Side-chain changes in an antibody Fv against a RelE/ParE family toxin

A helix-borne glutamate, hydrogen-bonded to the backbone of an antibody loop, distinguished this site on a type II toxin-antitoxin system RelE/ParE family toxin from Streptosporangiaceae.

Target sequence: MAFTIILGSKIAEEQVDSLTDSEFAALMEVYETLRLVPENGEKLKREAPDGSAIRMITHRGIEVIYHIVGHAVEVVIIRVNRFPT

Starting Fv: VH: QVQLVQSGAEVKKPGASVKVSCKASGYNFIKHDISWVRQAPGQGIEWMGWISGFSGTTNYAQKVQGRVTMTTDRSTSTAYMDLRSLRSDDTAVYYCARFPDPGSGYVRYDFAEVVWGQGTTVTVSS VL: DVVMTQSPLSLPVTLGQPASISCRSSQSLVGASGNTYLNWFQQRPGQSPRRLIYKASDRDSGVPDRFSGSGSGTDFTLKISRVEAEDVGFYYCMQDLQLPLTFGGGTKVEIK

Computed backbone of the complex, before any changes:
């Protein structure tokens, strides 16, 4: 079963829009993980408003902050950050 | 501004093929999907399928499965829809559009602009 | 497939008067986040469609506030508070909860 990924805010959409093509390719690899096994991301100590754990995956200079809405089979992206490589 | 510009009208005989192009501008082509829809004269709108700008992955509506091929060319930011074995009931205006991706397998861009091409009239008559 | 049913098929209206278009889906369009994946499109004569409403009730950028959407679940309404001459054309609802994307049959709005 594959999860639907939702960019959770205009800020997240703008972050994705700002990525270079190489950074976007890295993000697409993260999206594959999120669609299939979103539980593999590192749990952070914070929760989303619905009480679900906020999680993080880092990959090739991209940091993705998200939470899982399991009953809807959805992953909600909170932030897509880049960092120096 | 985001813009989709399609190729010109086509007149075809039954059994022929048509290939419609859709040139995108004003955004990073690989970050979005392109859907194709059609509208027969005096009829509603029918979704035909979509193609990922990133991977070229496709999903076709069952009614046209086996007769349609969608492709992209990243270097020209252009999507193509090739419909084969044309029948008279394929007569329609064909549109490309950038929709919020409704789980095209991946990602919904709820805040992204929805853009339609200007349409390409395809007439199939003997 | 999600079946989208619009009514009426034809809606003659008087300029300056309200108009209302109904759309029903064969299943709920509410996703997990609570968003309702129902869109309204306007197609003026000779033009490509443009989106008016998304998420059942949110107006798209540049859409006049005389257009409003309401409803949830399976029953939706597009309202035009005061019809103007430029509002003539076809209106379609569309669901984008799941593939295939499906549209209502359309409603022709015309001035009587």
């Amino acid at each position: 079963m594959a999860f639907t990924i939702i960019l959770g805010s205009k800020i997240a959409e703008e972050q994705v829009d700002s990525l270079t093509d190489s950074e976007f390719a890295a993000l697409m690899e993260v999206y594959e993980t999120l669609r299939l096994v979103p539980e593999n991301g590192e749990k952070l100590k914070r929760e989303a408003p619905d009480g679900s754990a906020i999680r993080m995956i880092t990959h090739r200079g991209i940091e993705v902050i998200y939470h899982i809405v399991g009953h809807a089979v959805e992953v909600v992206i909170i932030r897509v950050n880049r960092f120096p490589t | 501004q985001v813009q989709l510009v399609q190729s010109g009208a086509e007149v075809k005989k039954p059994g022929a093929s048509v290939k419609v192009s859709c040139k995108a501008s004003g955004y990073n082509f690989i970050k979005h999907d392109i859907s194709w829809v059609r509208q027969a004269p005096g009829q509603g709108i029918e979704w035909m399928g979509w193609i990922s700008g990133f991977s070229g992955t496709t999903n076709y509506a069952q009614k046209v499965q086996g007769r349609v091929t969608m492709t992209t060319d990243r270097s020209t930011s252009t999507a193509y829809m090739d419909l084969r074995s044309l029948r008279s009931d394929d007569t329609a205006v064909y549109y490309c559009a950038r929709f919020p991706d409704p789980g095209s397998g991946y990602v919904r861009y709820d805040f992204a602009e929805v853009v339609w091409g200007q349409g390409t009239t395809v007439t199939v008559s003997s | 497939d999600v079946v989208m049913t619009q009514s009426p098929l034809s809606l003659p209206v008087t300029l300056g008067q309200p108009a209302s278009i109904s759309c029903r889906s064969s299943q709920s369009l509410v996703g997990a986040s609570g968003n309702t994946y129902l869109n309204w499109f306007q197609q003026r004569p000779g033009q490509s469609p443009r989106r008016l409403i998304y998420k059942a009730s949110d107006r798209d950028s540049g859409v006049p506030d005389r257009f409003s959407g309401s409803g949830s679940g399976t029953d939706f309404t597009l309202k035009i508070s005061r019809v103007e001459a430029e509002d003539v054309g076809f209106y379609y609802c569309m669901q984008d909860l799941q593939l295939p994307l499906t549209f209502g049959g359309g409603t022709k709005v015309e001035i009587k």

Numbering is sequential along each chain; residues marked heavy or light are the antibody's, and the rest are the target's. The glutamate, Glu13, met heavy CDR-H3, which also paired with the target strand at Ile5 and Leu7. Every structure, gain, loss and neutral effect described here was computed rather than measured.

(1) After heavy Y106F in CDR-H3, the modelled interface was plausibly as stable as before. Removing the hydroxyl cost a hydrogen bond to Glu32, but the ring lay against Met28, Tyr31 and Arg35, perhaps in compensation. The starting design remained the parent.

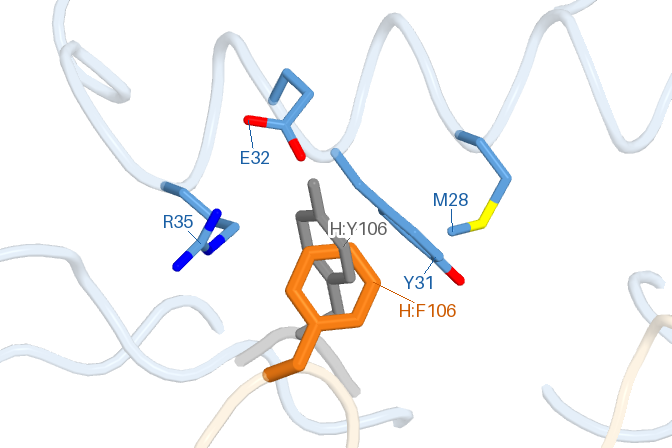
Heavy Y106F, with the old side chain gray, the new one orange, and target Met28, Tyr31, Glu32 and Arg35 blue. These views use one predicted model apiece and draw its polar contacts as dashes; the discussion ignores those that don't recur across predictions.

(2) With heavy K31N, Y106E and Y109F, predicted binding weakened greatly, and the mutant was discarded. In the parent, heavy Lys31 of CDR-H1 hydrogen-bonded to the backbone of Val16, Asp17 and Leu19. A shorter, neutral asparagine might not reach, but the mutant could not be placed reliably, and no single change could be blamed.

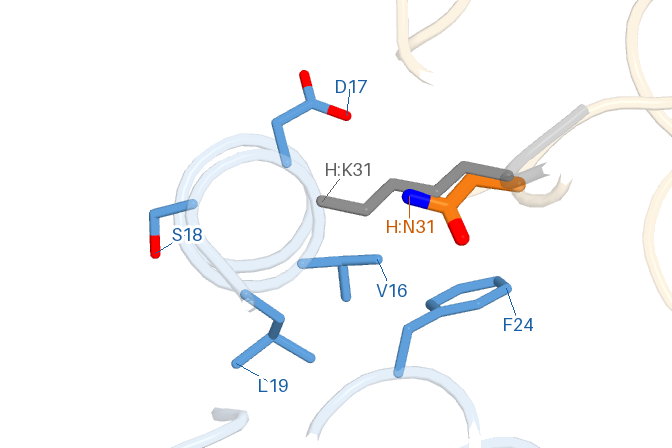
Heavy K31N laid onto the parent's pose, near target Val16, Asp17, Leu19 and Phe24.

(3) Incorporating heavy F54Y, D110L and F111W was predicted to boost affinity, and this mutant became the parent. Heavy Trp111 extended the old ring's contact with Ser9, Lys10 and Glu13 to Gly8. Heavy Leu110 kept the backbone bond to Glu13 while removing a possibly repellent negative charge. Heavy Tyr54 retained Phe24 and Met28 but lost Ala25. The contributions were not separated.

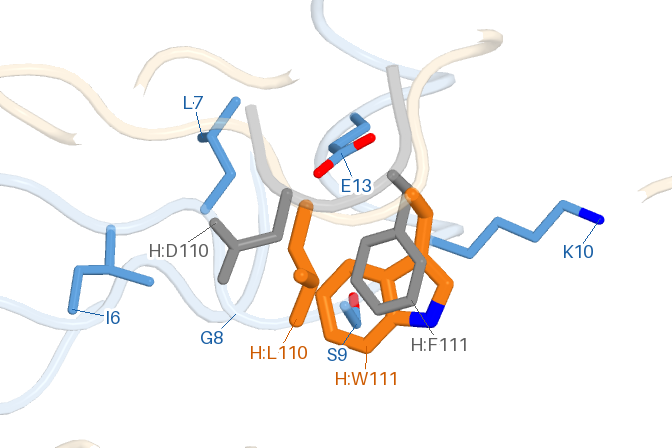
Heavy F111W and D110L beside target Ile6, Gly8, Ser9, Lys10 and Glu13.

(4) The heavy Y106G mutant seemed, as modelled, to bind more strongly than the parent, and replaced it. Glycine only grazed Tyr31 and Arg35, and the loop's bonds to Glu32 and Ile5 disappeared. Heavy Val107 shifted from Ile5 to Phe24 and Met28, so shedding the ring may have freed the loop to settle differently.

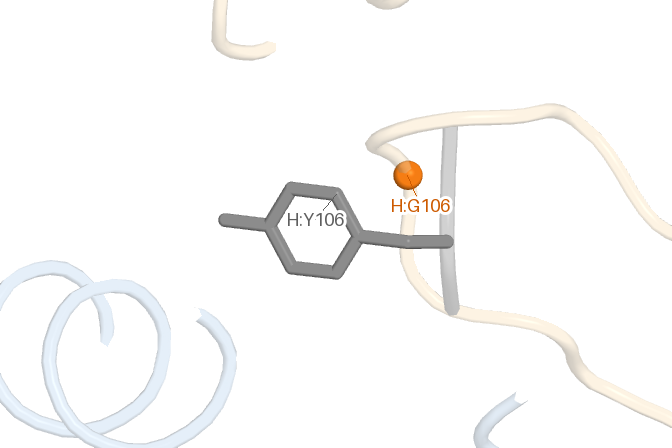
Heavy Y106G, with the old binder laid onto the new pose and no target residue close enough to draw.

(5) The computed interface after heavy W111F was about as stable as before, and tryptophan stayed. Phenylalanine lost Gly8 but still covered Ser9, Lys10 and Glu13. This suggested that the third mutant's gain owed little to the larger ring.

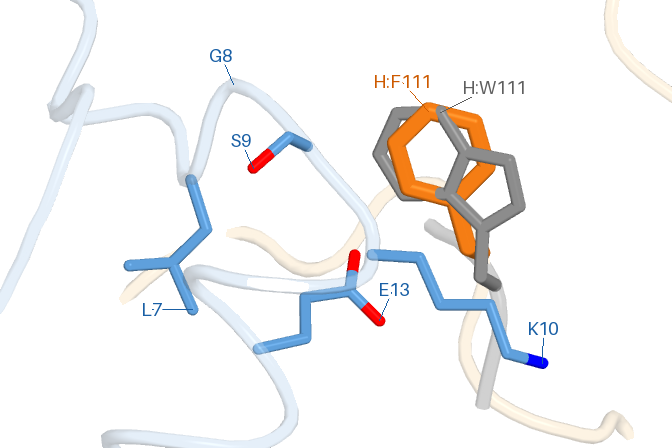
Heavy W111F beside target Gly8, Ser9, Lys10 and Glu13.

(6) With light A32H in CDR-L1, predicted binding weakened, so alanine was retained. It had nestled against Val69, Ala72 and Glu74, with its backbone bonded to Glu74. Histidine kept only Ala72, probably being too bulky for so close an approach.

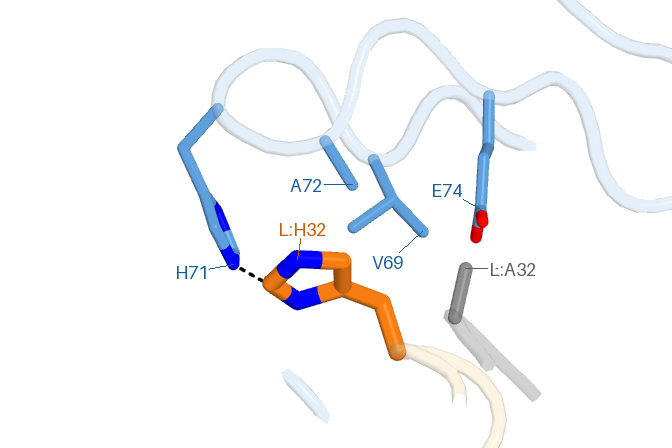
Light A32H beside target Val69, His71, Ala72 and Glu74.

(7) Incorporating heavy Y109A was not expected to alter affinity, and the parent stood. Alanine still touched Glu13 but lost Leu7. Meanwhile heavy Val107 returned from Phe24 and Met28 to Ile5, and heavy Arg108 regained its backbone pairing there, possibly offsetting the missing ring.

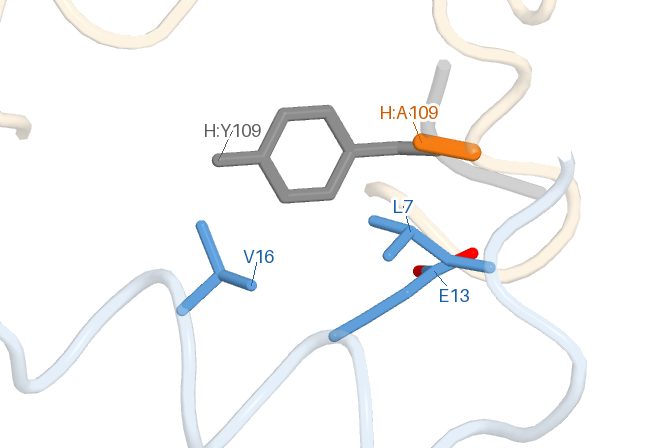
Heavy Y109A beside target Leu7, Glu13 and Val16.

(8) The mutant carrying heavy K31R and light Y37H appeared in the model to bind less strongly than the parent, and was dropped. Arginine formed a salt bridge with Asp21 and exchanged the backbone of Asp17 for that of Thr20. Heavy His32 gained a bond to Asp17, but heavy Asn28 lost its bond to Asp21, and light position 37 its faint contact with Ile6. Either change could have been responsible.

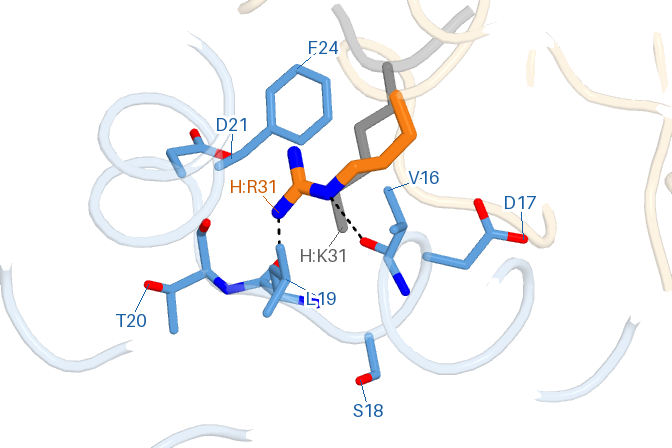
Heavy K31R beside target Val16, Asp17, Leu19, Thr20, Asp21 and Phe24.

(9) After heavy H32R, the modelled interface was plausibly more stable, and the change was carried forward. Histidine had brushed Asp17, whereas arginine made no lasting contact. Heavy Val107 moved from Phe24 and Met28 to Ile5, and heavy Arg108 paired with Ile5 and touched Thr4. The benefit may have come through loop positioning or longer-range attraction to this acidic surface.

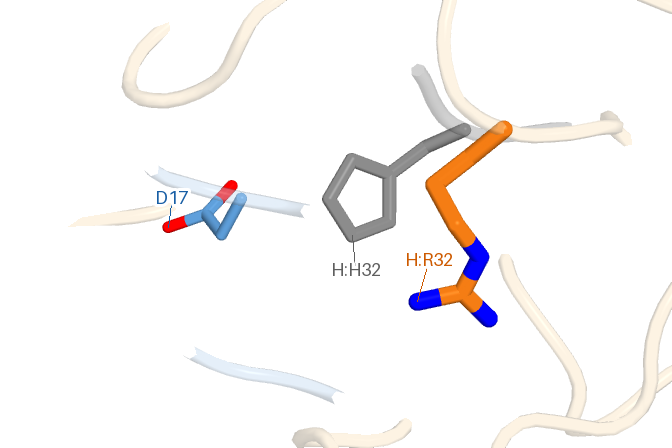
Heavy H32R near target Asp17.

(10) With heavy N28T, predicted binding held steady, and asparagine stayed. Threonine gave up the hydrogen bond to Asp21, while heavy Lys31 regained close contact with Asp17. The lost bond was perhaps worth little, as is common where water competes.

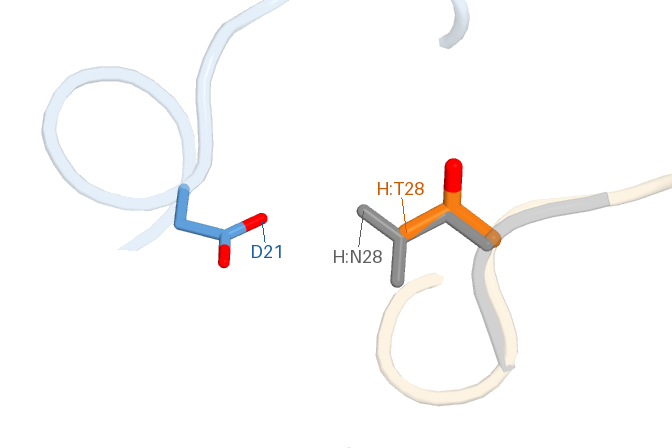
Heavy N28T near target Asp21.

(11) Incorporating heavy Y54I in CDR-H2 was predicted to reduce affinity, and tyrosine was kept. Both side chains rested against Phe24 and Met28, so the contacts did not explain the loss. A flat ring may have covered this hydrophobic helix face better than a branched chain.

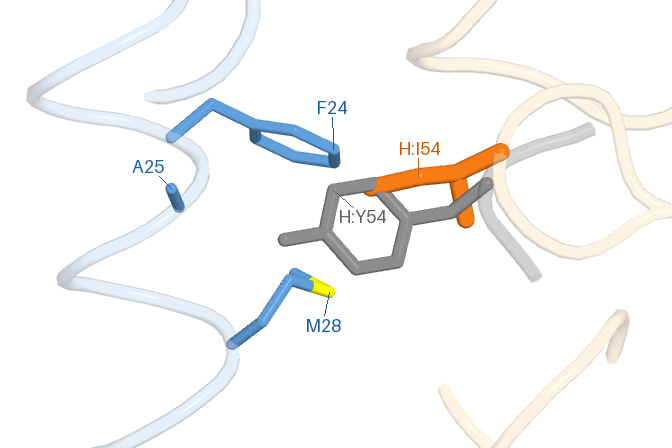
Heavy Y54I beside target Phe24, Ala25 and Met28.

(12) The heavy Y109E and W111Y mutant seemed, by computation, to bind less strongly than the parent, and was set aside. Heavy Glu109 scarcely reached Leu7 and Glu13, and heavy Tyr111 lost Gly8, although heavy Arg32 gained a salt bridge to Asp17. Since alanine and phenylalanine, respectively, had been tolerated at the changed positions, repulsion from Glu13 was a reasonable but unproven cause.

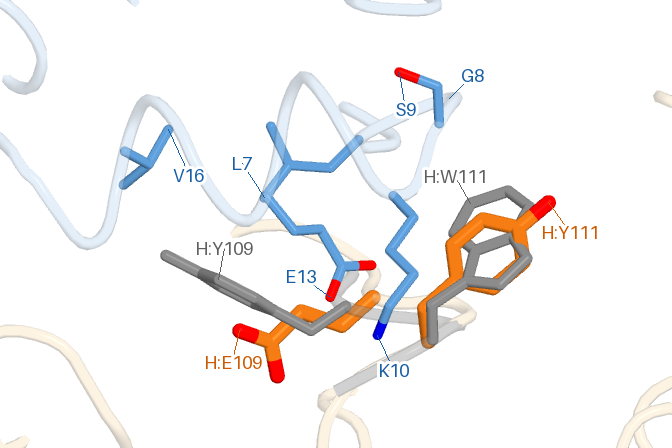
Heavy W111Y and Y109E beside target Leu7, Gly8, Ser9, Lys10 and Glu13.

(13) After heavy G106E and A112G with light L97H, the predicted interface was far less stable, and none was kept. Heavy Glu106 bonded to Arg35 through its backbone, heavy Gly112 still held Glu13, and light position 97 remained without steady contact. Peripheral contacts with Thr4, Val73 and Glu74 were lost and one with Ala72 gained, which hardly explained so large a fall. The second mutant had also carried heavy Glu106, possibly ill-suited near Glu32, but neither isolated it.

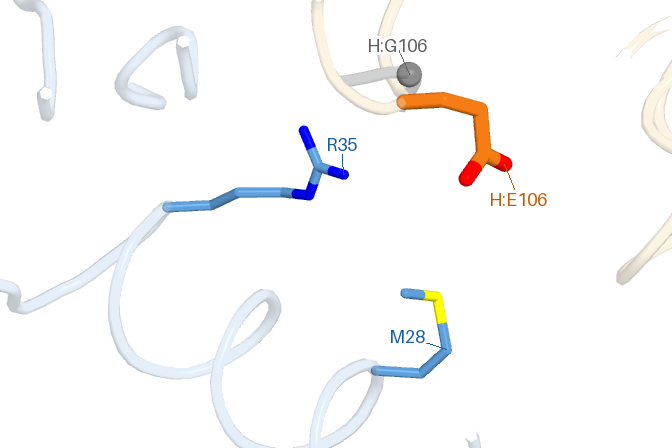
Heavy G106E beside target Met28 and Arg35.

(14) With heavy W111F, now in the parent carrying heavy Arg32, computed binding again held steady, and tryptophan remained. Phenylalanine preserved the same contacts, this time including Gly8, so the smaller ring apparently sufficed.

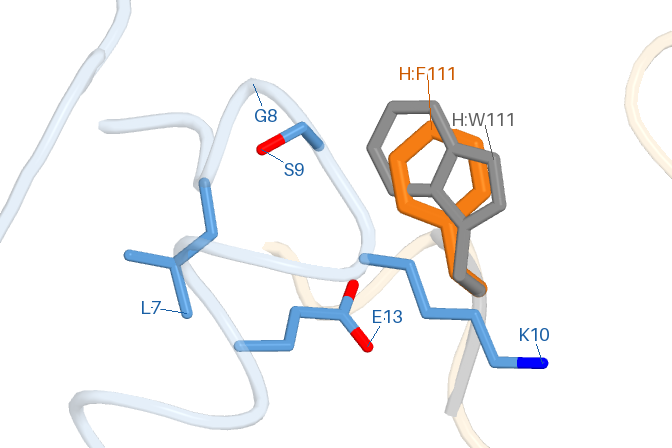
Heavy W111F beside target Leu7, Gly8, Ser9, Lys10 and Glu13.

(15) Incorporating light S33Y was expected to leave affinity about the same, and serine stayed. Tyrosine traded hydrogen bonding with Glu74 for a bond to His67 and contact with His67 and Val76, seemingly an even exchange.

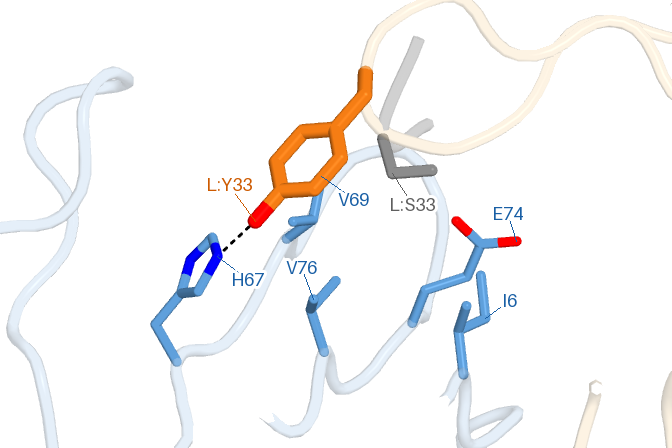
Light S33Y beside target His67, Glu74 and Val76.

(16) The heavy P100T and D101G mutant appeared, as modelled, to bind more strongly than the parent, and succeeded it. Neither position engaged the target steadily, before or after. Elsewhere, contacts were gained with Asp17 and Ala72 and lost with Thr4, Ile6 and Val73, giving no clear explanation. A more flexible CDR-H3, or less negative charge, may have helped.

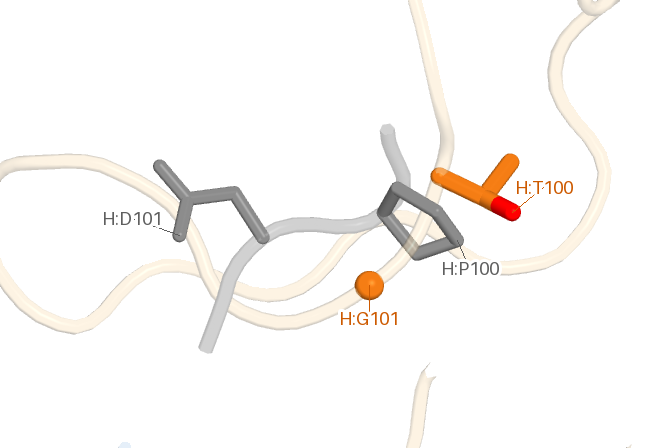
Heavy P100T and D101G, with no target residue close enough to draw.

(17) After heavy S52D and G105P, the modelled interface was plausibly less stable, and the parent was retained. Heavy position 52 still had no persistent contact, and heavy Pro105 kept the backbone bond to Arg35. The contacts thus offered no cause, though a stiffened loop or the added acid could have contributed.

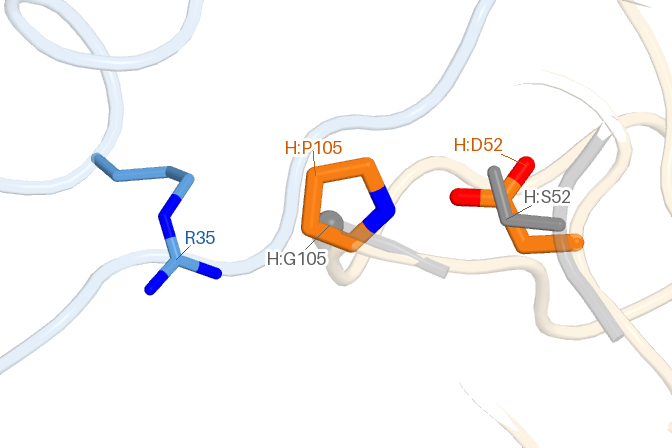
Heavy G105P and S52D, shown with target Arg35.

The best design was the sixteenth mutant, predicted to bind far better than the start. It carried heavy H32R, F54Y, P100T, D101G, Y106G, D110L and F111W, with the light chain unchanged.

Final Fv: VH: QVQLVQSGAEVKKPGASVKVSCKASGYNFIKRDISWVRQAPGQGIEWMGWISGYSGTTNYAQKVQGRVTMTTDRSTSTAYMDLRSLRSDDTAVYYCARFTGPGSGGVRYLWAEVVWGQGTTVTVSS VL: DVVMTQSPLSLPVTLGQPASISCRSSQSLVGASGNTYLNWFQQRPGQSPRRLIYKASDRDSGVPDRFSGSGSGTDFTLKISRVEAEDVGFYYCMQDLQLPLTFGGGTKVEIK

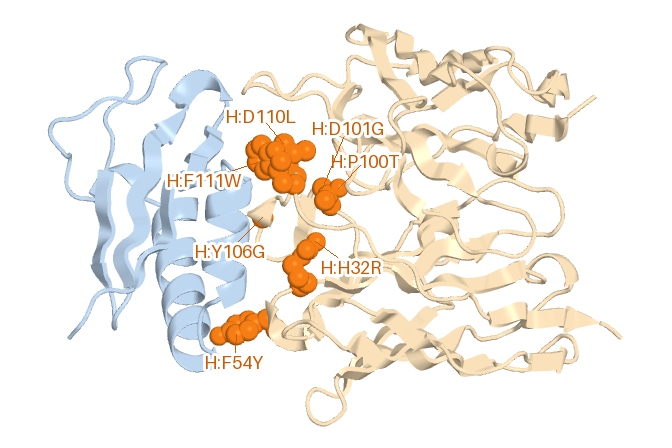
The final complex, with the target pale blue, the binder pale orange and side chains that differ from the start as orange spheres.

The predictions favored a binder anchored by the CDR-H3 backbone, with heavy Gly106 and Arg108 pairing along the strand at Ile5 and Leu7, and heavy positions 110 to 112 holding Glu13. Around this core lay heavy Val107 against Ile5 and Tyr31, and heavy Lys31 at the backbone of Val16, Asp17 and Leu19. The preferred side chains were an aromatic at heavy 54 over Phe24 and Met28, tryptophan or phenylalanine at heavy 111, glycine at heavy 106, arginine at heavy 32 and a small residue at light 32. Heavy 28, heavy 109 and light 33 allowed some latitude.

The predictions disfavored isoleucine at heavy 54, histidine at light 32, and every mutant that added an acid to the heavy loops, whereas both mutants that removed an aspartate improved. Those acids always changed alongside other residues, so avoiding negative charge near this acidic site remained an inference.